Fitting a minibinder to a nuclear transport factor 2 family protein

A site that mixes oily side chains with charged ones poses a chemical problem: a binder must cover the nonpolar surface without stranding polar groups that water would otherwise satisfy. Our target, a nuclear transport factor 2 family protein from Rhodococcus, offered such a mixture. Every structure and binding effect here came from computation, not measurement.

The target sequence was: MNPDVTTLIQGELDDMYDAFQHRDWERFNVHLDPSVTAWETHLPEMIDGQAELDALRASRPAPARLSDFGASALKVDSWGDTALARYLLIGIDAATAIERRSRVTEAFRWNGTRWVIVHRHSERLQPVPSA

The starting binder, 94 residues long, was: MFTKKDIEELREIGLELKEIKDKNNGDESVLPLIARILIKFIVKSYPSDGLPIKISIKDLKTIYDVLKENGFTKKQINAILDLILNVLRDDGVF

Predicted starting complex, target first:
């Protein structure tokens, strides 16, 4: 039985967010098309291309360390080699146990080997204190 | 921005935070718990329909002053505020 597109994309996202937590940017970037674009919650202008992303990442402080970080409530629709993923990105701030959330929409393309992100839109939400 | 009612509630919370600090002999290990309580208060006081919270410098100073009134040292207050701001900062993955 072949895994469905949702299962494959969940796996790509799991690996991408694990790479983020290890600050493994080469591994992270495997999940991106070289021409990826992104509306990221903290930036007013669209990130345009992997080279611009790499430059921005080099100029920023290291991201906060989160536990249980990943995509949840993933919903995927697909049409041939194109897919649309929507999910909540959730992570727990390790020091305070506060849950941080973002709404994420990502367009994926099958590149012959894996589903890669061609566009991301993310929107940070108000934090939620965990019990 | 904290309302007058929010500031009154924050002063009551400050008394509870003092008890937590004193009960633990000011041990550094309770500062994350104190930060969590203050973050919960901030989230309640800044209803934003789920959008990110941009806490004002004035409101941060109010928190600083309430903690100082309750015997927290400058080092403890700065550590607490750093924990709060790390949670509230608007940063991304990309």
């Amino acid at each position: 039985m072949n895994p469905d597109v949702t299962t494959l994309i969940q796996g790509e996202l799991d690996d991408m967010y694990d790479a983020f937590q290890h600050r493994d940017w080469e591994r992270f970037n495997v999940h991106l098309d070289p021409s990826v674009t992104a509306w990221e919650t903290h930036l007013p202008e669209m990130i345009d291309g992997q080279a611009e992303l790499d430059a921005l990442r080099a100029s920023r402080p290291a991201p906060a360390r989160l536990s249980d970080f990943g995509a949840s409530a993933l919903k995927v629709d697909s049409w041939g080699d194109t897919a649309l993923a929507r999910y909540l990105l959730i992570g727990i701030d390790a020091a305070t146990a506060i849950e941080r959330r973002s709404r994420v929409t990502e367009a994926f393309r099958w590149n012959g080997t894996r589903w890669v992100i061609v566009h991301r839109h993310s929107e940070r939400l108000q934090p939620v204190p965990s019990a | 921005m904290f309302t007058k009612k929010d500031i009154e509630e924050l002063r009551e919370i400050g008394l509870e935070l003092k008890e937590i600090k004193d009960k633990n002999n000011g041990d550094e290990s309770v500062l994350p718990l104190i930060a969590r309580i203050l973050i919960k208060f901030i989230v309640k006081s800044y209803p934003s329909d789920g959008l990110p919270i941009k806490i004002s410098i004035k409101d941060l100073k109010t928190i600083y002053d309430v903690l100082k009134e309750n015997g927290f040292t400058k080092k403890q207050i700065n550590a607490i505020l750093d924990l709060i701001l790390n949670v509230l900062r608007d940063d991304g993955v990309f």

Each mutant was built on the running best and compared with it. Numbered positions refer to the binder, while residues given by letter and number belong to the target.

The first mutant combined V to I at position 43, in helix 2, with I to L at loop position 53. The valine had grazed Q126 and P127, and the isoleucine Q126. Predicted binding was about the same, so the starting design stayed. The larger residue at 43 rested against Q126, P127 and P129, to no evident benefit, while 53 remained peripheral.

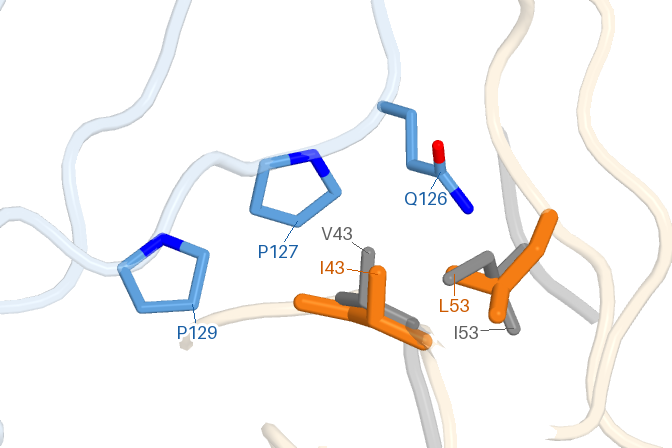
V to I at position 43 and I to L at 53 near Q126, P127 and P129, with old side chains gray, new ones orange and target residues blue. Each close-up shows one of several predicted models, with close polar atoms joined by dashes; the text follows the consensus of the predictions, so the two can differ.

Next came P to K at position 32 and V to A at 43, helix 2 residues that had brushed A95 and T96, and Q126 and P127, respectively. The predicted effect was neutral, and neither swap was kept. Lysine leaned on A95 and alanine kept a faint contact, suggesting that size mattered little at 43.

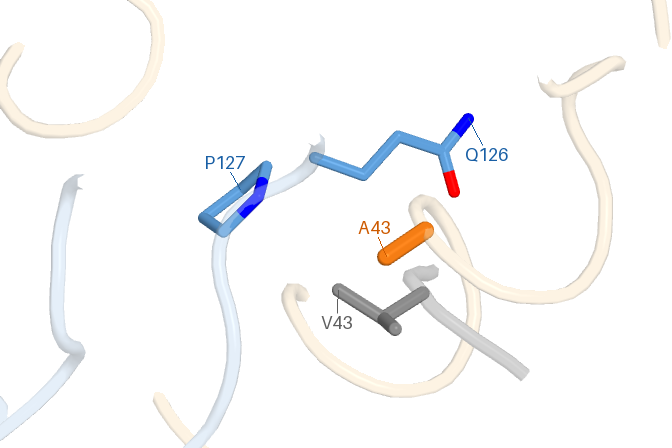
V to A at position 43, beside Q126 and P127.

At loop position 52, where proline lay against R124, the swap was P to V. This was computed to be favorable and became the running best. Valine kept the contact and added a backbone-to-backbone hydrogen bond with R124. Proline lacks an amide hydrogen, so replacing it probably let the loop pair with the target's strand.

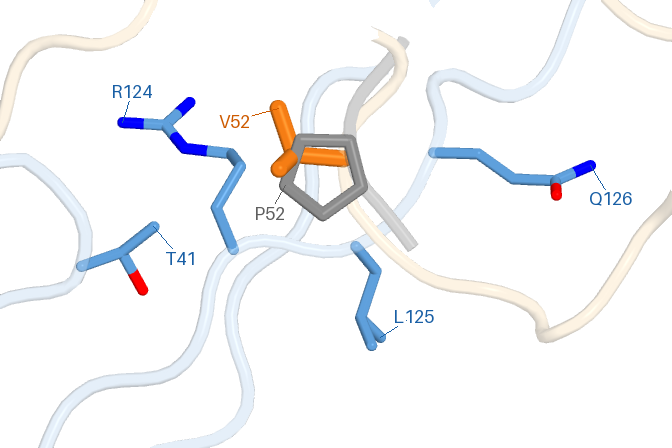
P to V at position 52, with T41, R124, L125 and Q126.

I to L at position 53 then returned alone, the isoleucine now resting on Q126. Predicted binding hardly moved, and the swap was dropped. Leucine met the same residue, so the two isomers seemed interchangeable.

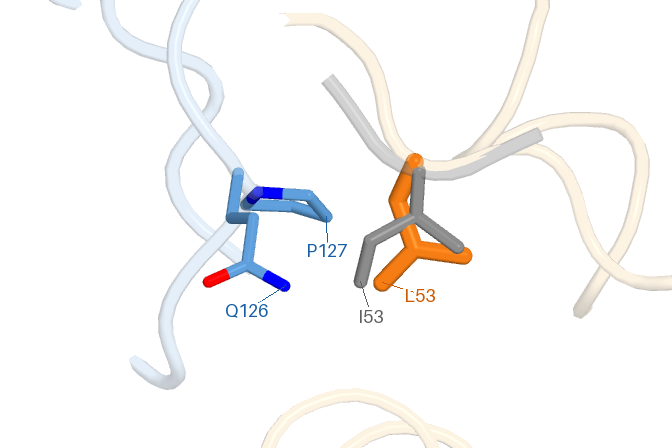
I to L at position 53, near Q126 and P127.

D to S at position 91, in the binder's tail, replaced an aspartate that formed salt bridges with R100 and R124 and a backbone hydrogen bond to R124. The mutant was predicted to bind worse and was set aside. Serine's backbone bonded to H42 and R60 instead. Lost charge pairing may have contributed, along with a shift in the tail.

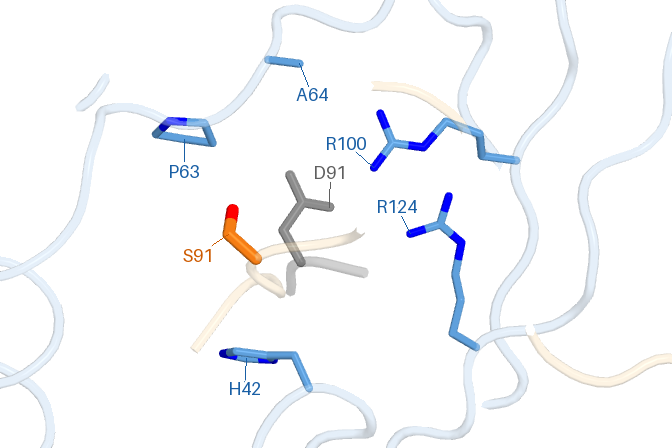
D to S at position 91, among H42, P63, A64, R100 and R124.

In helix 4, L to E at position 83 changed a leucine that only skimmed A95. The predicted effect was negative, and leucine stayed. Glutamate touched T96 but brought its charge close to D93, so repulsion, the loss of a nonpolar side chain, or both could have been responsible.

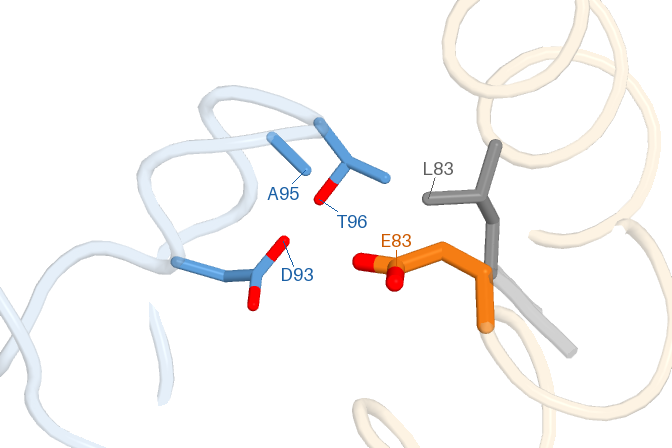
L to E at position 83, near D93, A95 and T96.

Another mutant paired V to A at position 43, which lay against P127, with G to P at 92, whose backbone hydrogen-bonded to H42. The pair was predicted to destabilize the complex and was discarded. Alanine just reached Q126, proline pressed against H42 and R60, and the backbone bond from 52 to R124 disappeared. Since alanine had been tolerated earlier, the rigid proline was the likelier cause, though it was never tested alone.

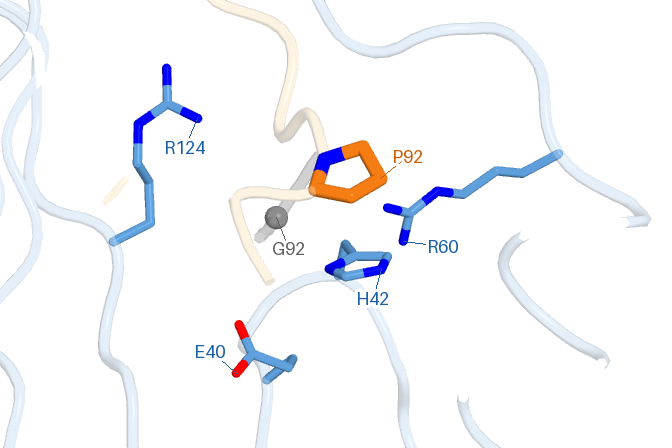
G to P at position 92, with E40, H42, R60 and R124.

F to H at position 94 altered the terminal ring, which nestled among F28, L32, A38, E40, L53 and R120. This was computed to be unfavorable, and phenylalanine remained. Histidine sat against I47, L53 and R60, hydrogen-bonding to R60 but leaving F28, L32 and A38. A smaller, polar ring probably suited that largely oily pocket poorly.

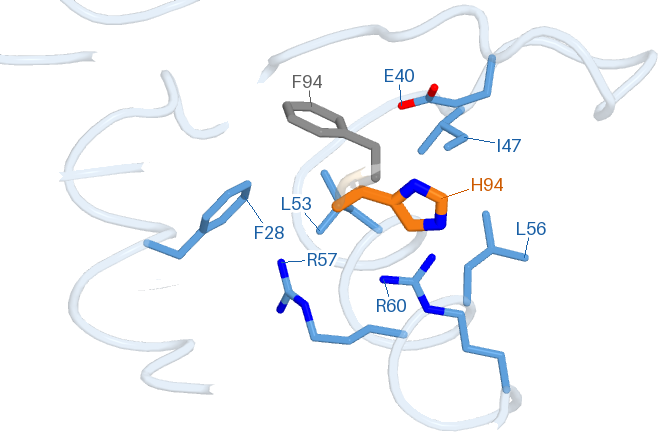
F to H at position 94, amid F28, E40, I47, L53, R57 and R60.

Back in helix 2, R to Y at position 36 replaced an arginine lying against I98. No real change in binding was predicted, and arginine stayed. Tyrosine touched I98 and P129 and hydrogen-bonded to the backbone of S130, but those extra contacts brought no apparent gain.

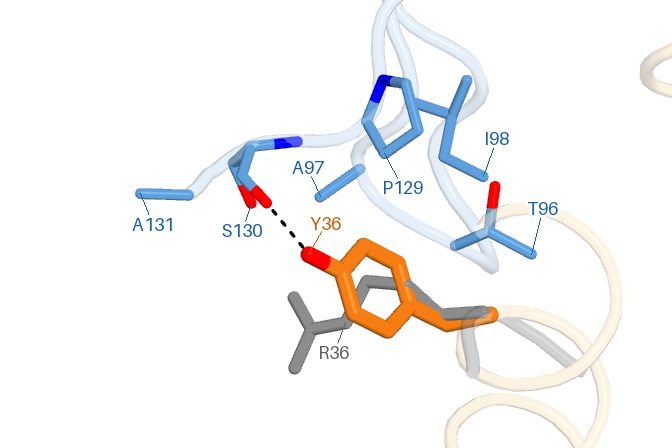
R to Y at position 36, near T96, I98, P129 and S130.

V to I at position 52 came together with D to E at 91. The valine had paired with the backbone of R124, and the aspartate with the charges of R100 and R124. The predicted effect was roughly nil, and neither was adopted. Isoleucine kept the backbone bond and also reached L125, while glutamate lost the salt bridges and merely brushed its neighbors. Either the swaps offset each other, or the salt bridges alone did not explain the serine result.

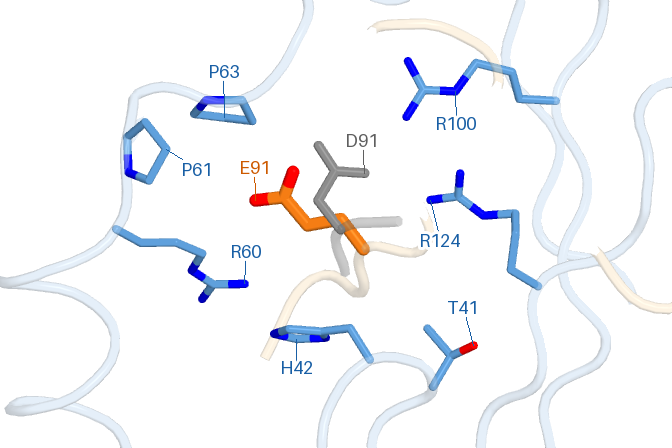
D to E at position 91, with H42, R60, R100 and R124.

The next mutant carried L to W at position 88, in helix 4, and D to P at 90, in the tail. Leucine had rested on P127 and aspartate on H42. Together the swaps were predicted to stabilize the complex, and both entered the running best. Tryptophan lay against P127, proline scarcely met H42, and the backbone at 93 regained a hydrogen bond to E40. A broad ring against proline and a stiffer tail were both plausible reasons, and the credit could not be divided.

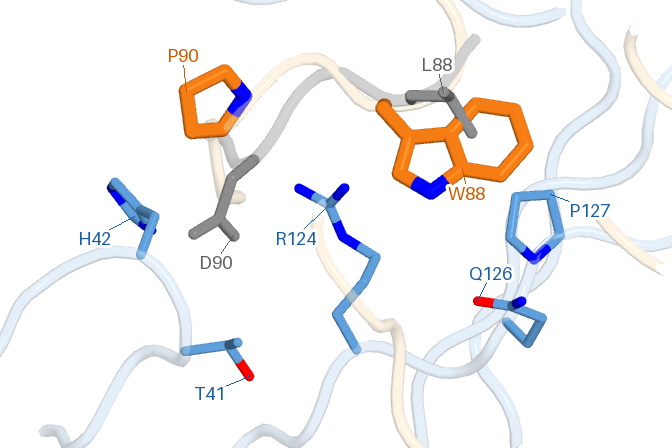
L to W at position 88 and D to P at 90, with H42, R124 and P127.

R to F at position 89 removed an arginine that hydrogen-bonded to the backbone of A62, lay along P63 and A64, and bonded through its own backbone to R100 and R124. The mutant was predicted to bind far worse and was dropped. Phenylalanine found no lasting contact. Arginine's reach and hydrogen-bond donors had probably secured the tail against this target loop.

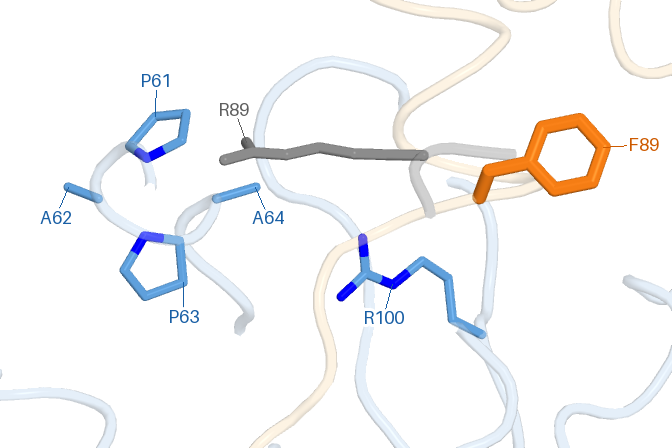
R to F at position 89, beside P61, A62, P63, A64 and R100.

With P to L at position 90, the residue changed was the proline that grazed H42. The swap was computed to be about neutral, and proline stayed. Leucine made fuller contact with H42 while nearby backbone hydrogen bonds were lost, suggesting that proline's rigidity was not essential.

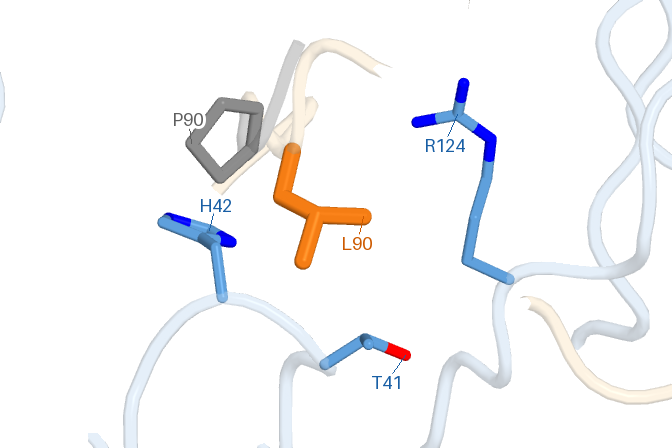
P to L at position 90, near T41, H42 and R124.

A to D at position 35, in helix 2, replaced an alanine in slight contact with T96. The predicted effect was strongly negative, and alanine was retained. The mutant could not be placed reliably on the target, so no contacts explained the result. Conceivably, a charged group was hard to accommodate at this spot.

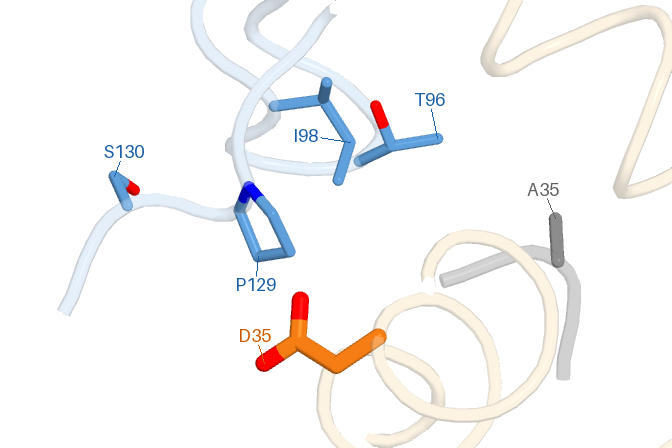
A to D at position 35, laid onto the earlier design's pose, with T96, I98, P129 and S130.

W to Q at position 88 exchanged the tryptophan lying on P127. This was predicted to destabilize the complex greatly, so tryptophan remained. Glutamine left P127 and only brushed R124. Both leucine and tryptophan had covered that proline, which pointed to a need for nonpolar bulk, without showing how much tryptophan added over leucine.

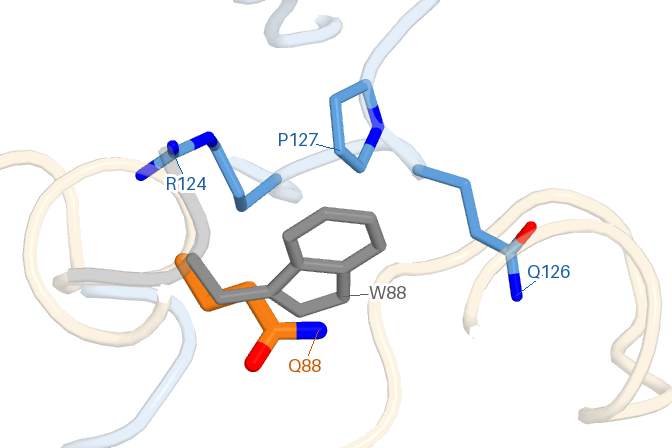
W to Q at position 88, with R124, Q126 and P127.

At position 83, where leucine lightly touched A95 and T96, the swap was L to G. It was computed to be unfavorable and was not kept. Glycine retained a faint contact with T96. Since charged and uncharged replacements had both fared worse, leucine may have supported the binder's own helix, something the interface contacts could not show.

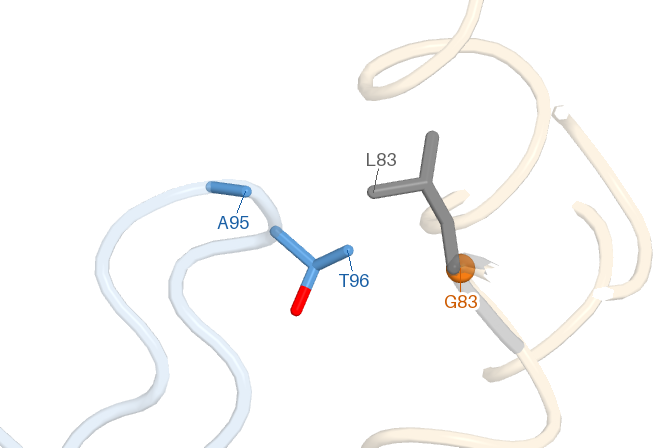
L to G at position 83, near A95 and T96.

V to P at position 93 changed a valine that sat among Y17, F20, F28 and F69, its backbone bonded to E40. This mutant was predicted to bind better and became the running best. Proline kept Y17, F20 and F28, exchanged F69 for L89, and made a backbone hydrogen bond to R57 instead. Its ring probably fitted the aromatic pocket while restraining the tail.

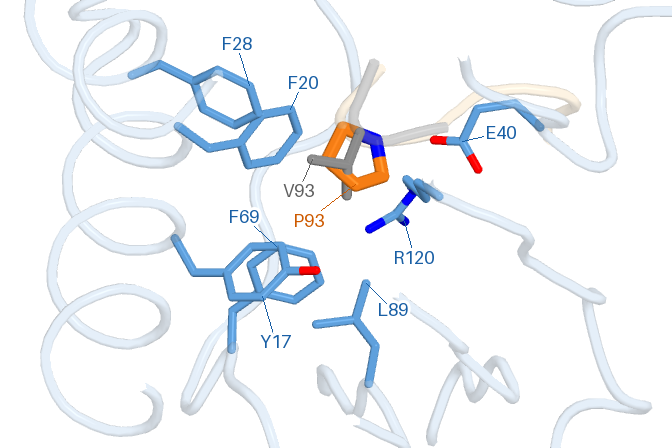
V to P at position 93, with Y17, F20, F28, E40, F69 and L89.

That mutant was the best overall, predicted to bind far better than the start and with a confidently modelled interface. It carried P to V at position 52, L to W at 88, D to P at 90 and V to P at 93.

Its sequence was: MFTKKDIEELREIGLELKEIKDKNNGDESVLPLIARILIKFIVKSYPSDGLVIKISIKDLKTIYDVLKENGFTKKQINAILDLILNVWRPDGPF

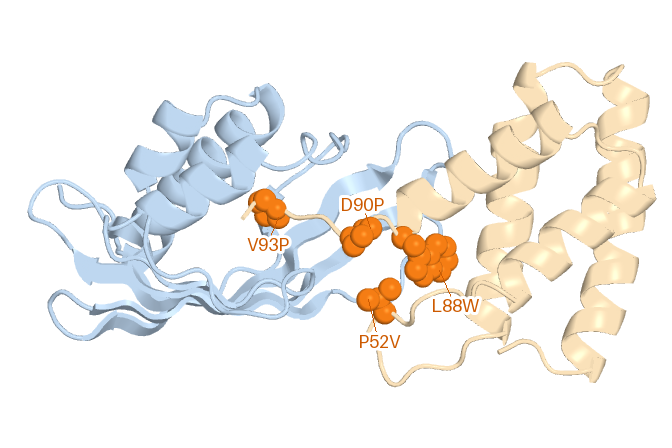
The whole final complex, with the target pale blue, the binder pale orange and side chains that differ from the start as orange spheres.

For this target, the predictions favored a tail with nonpolar rings in the pocket: proline at 93 against Y17, F20 and F28, and phenylalanine at 94 against F28, L32 and L53. They favored arginine at 89 to reach the backbone of A62, a large nonpolar side chain at 88 over P127, and a residue such as valine at 52, able to pair its backbone with R124. Aspartate at 91, near R100, was preferred to serine, and leucine was worth keeping at 83. Positions 36, 43, 53 and 90 appeared more forgiving. The changes to avoid were aspartate at 35, glutamate or glycine at 83, glutamine at 88, phenylalanine at 89, histidine at 94 and, less certainly, proline at 92.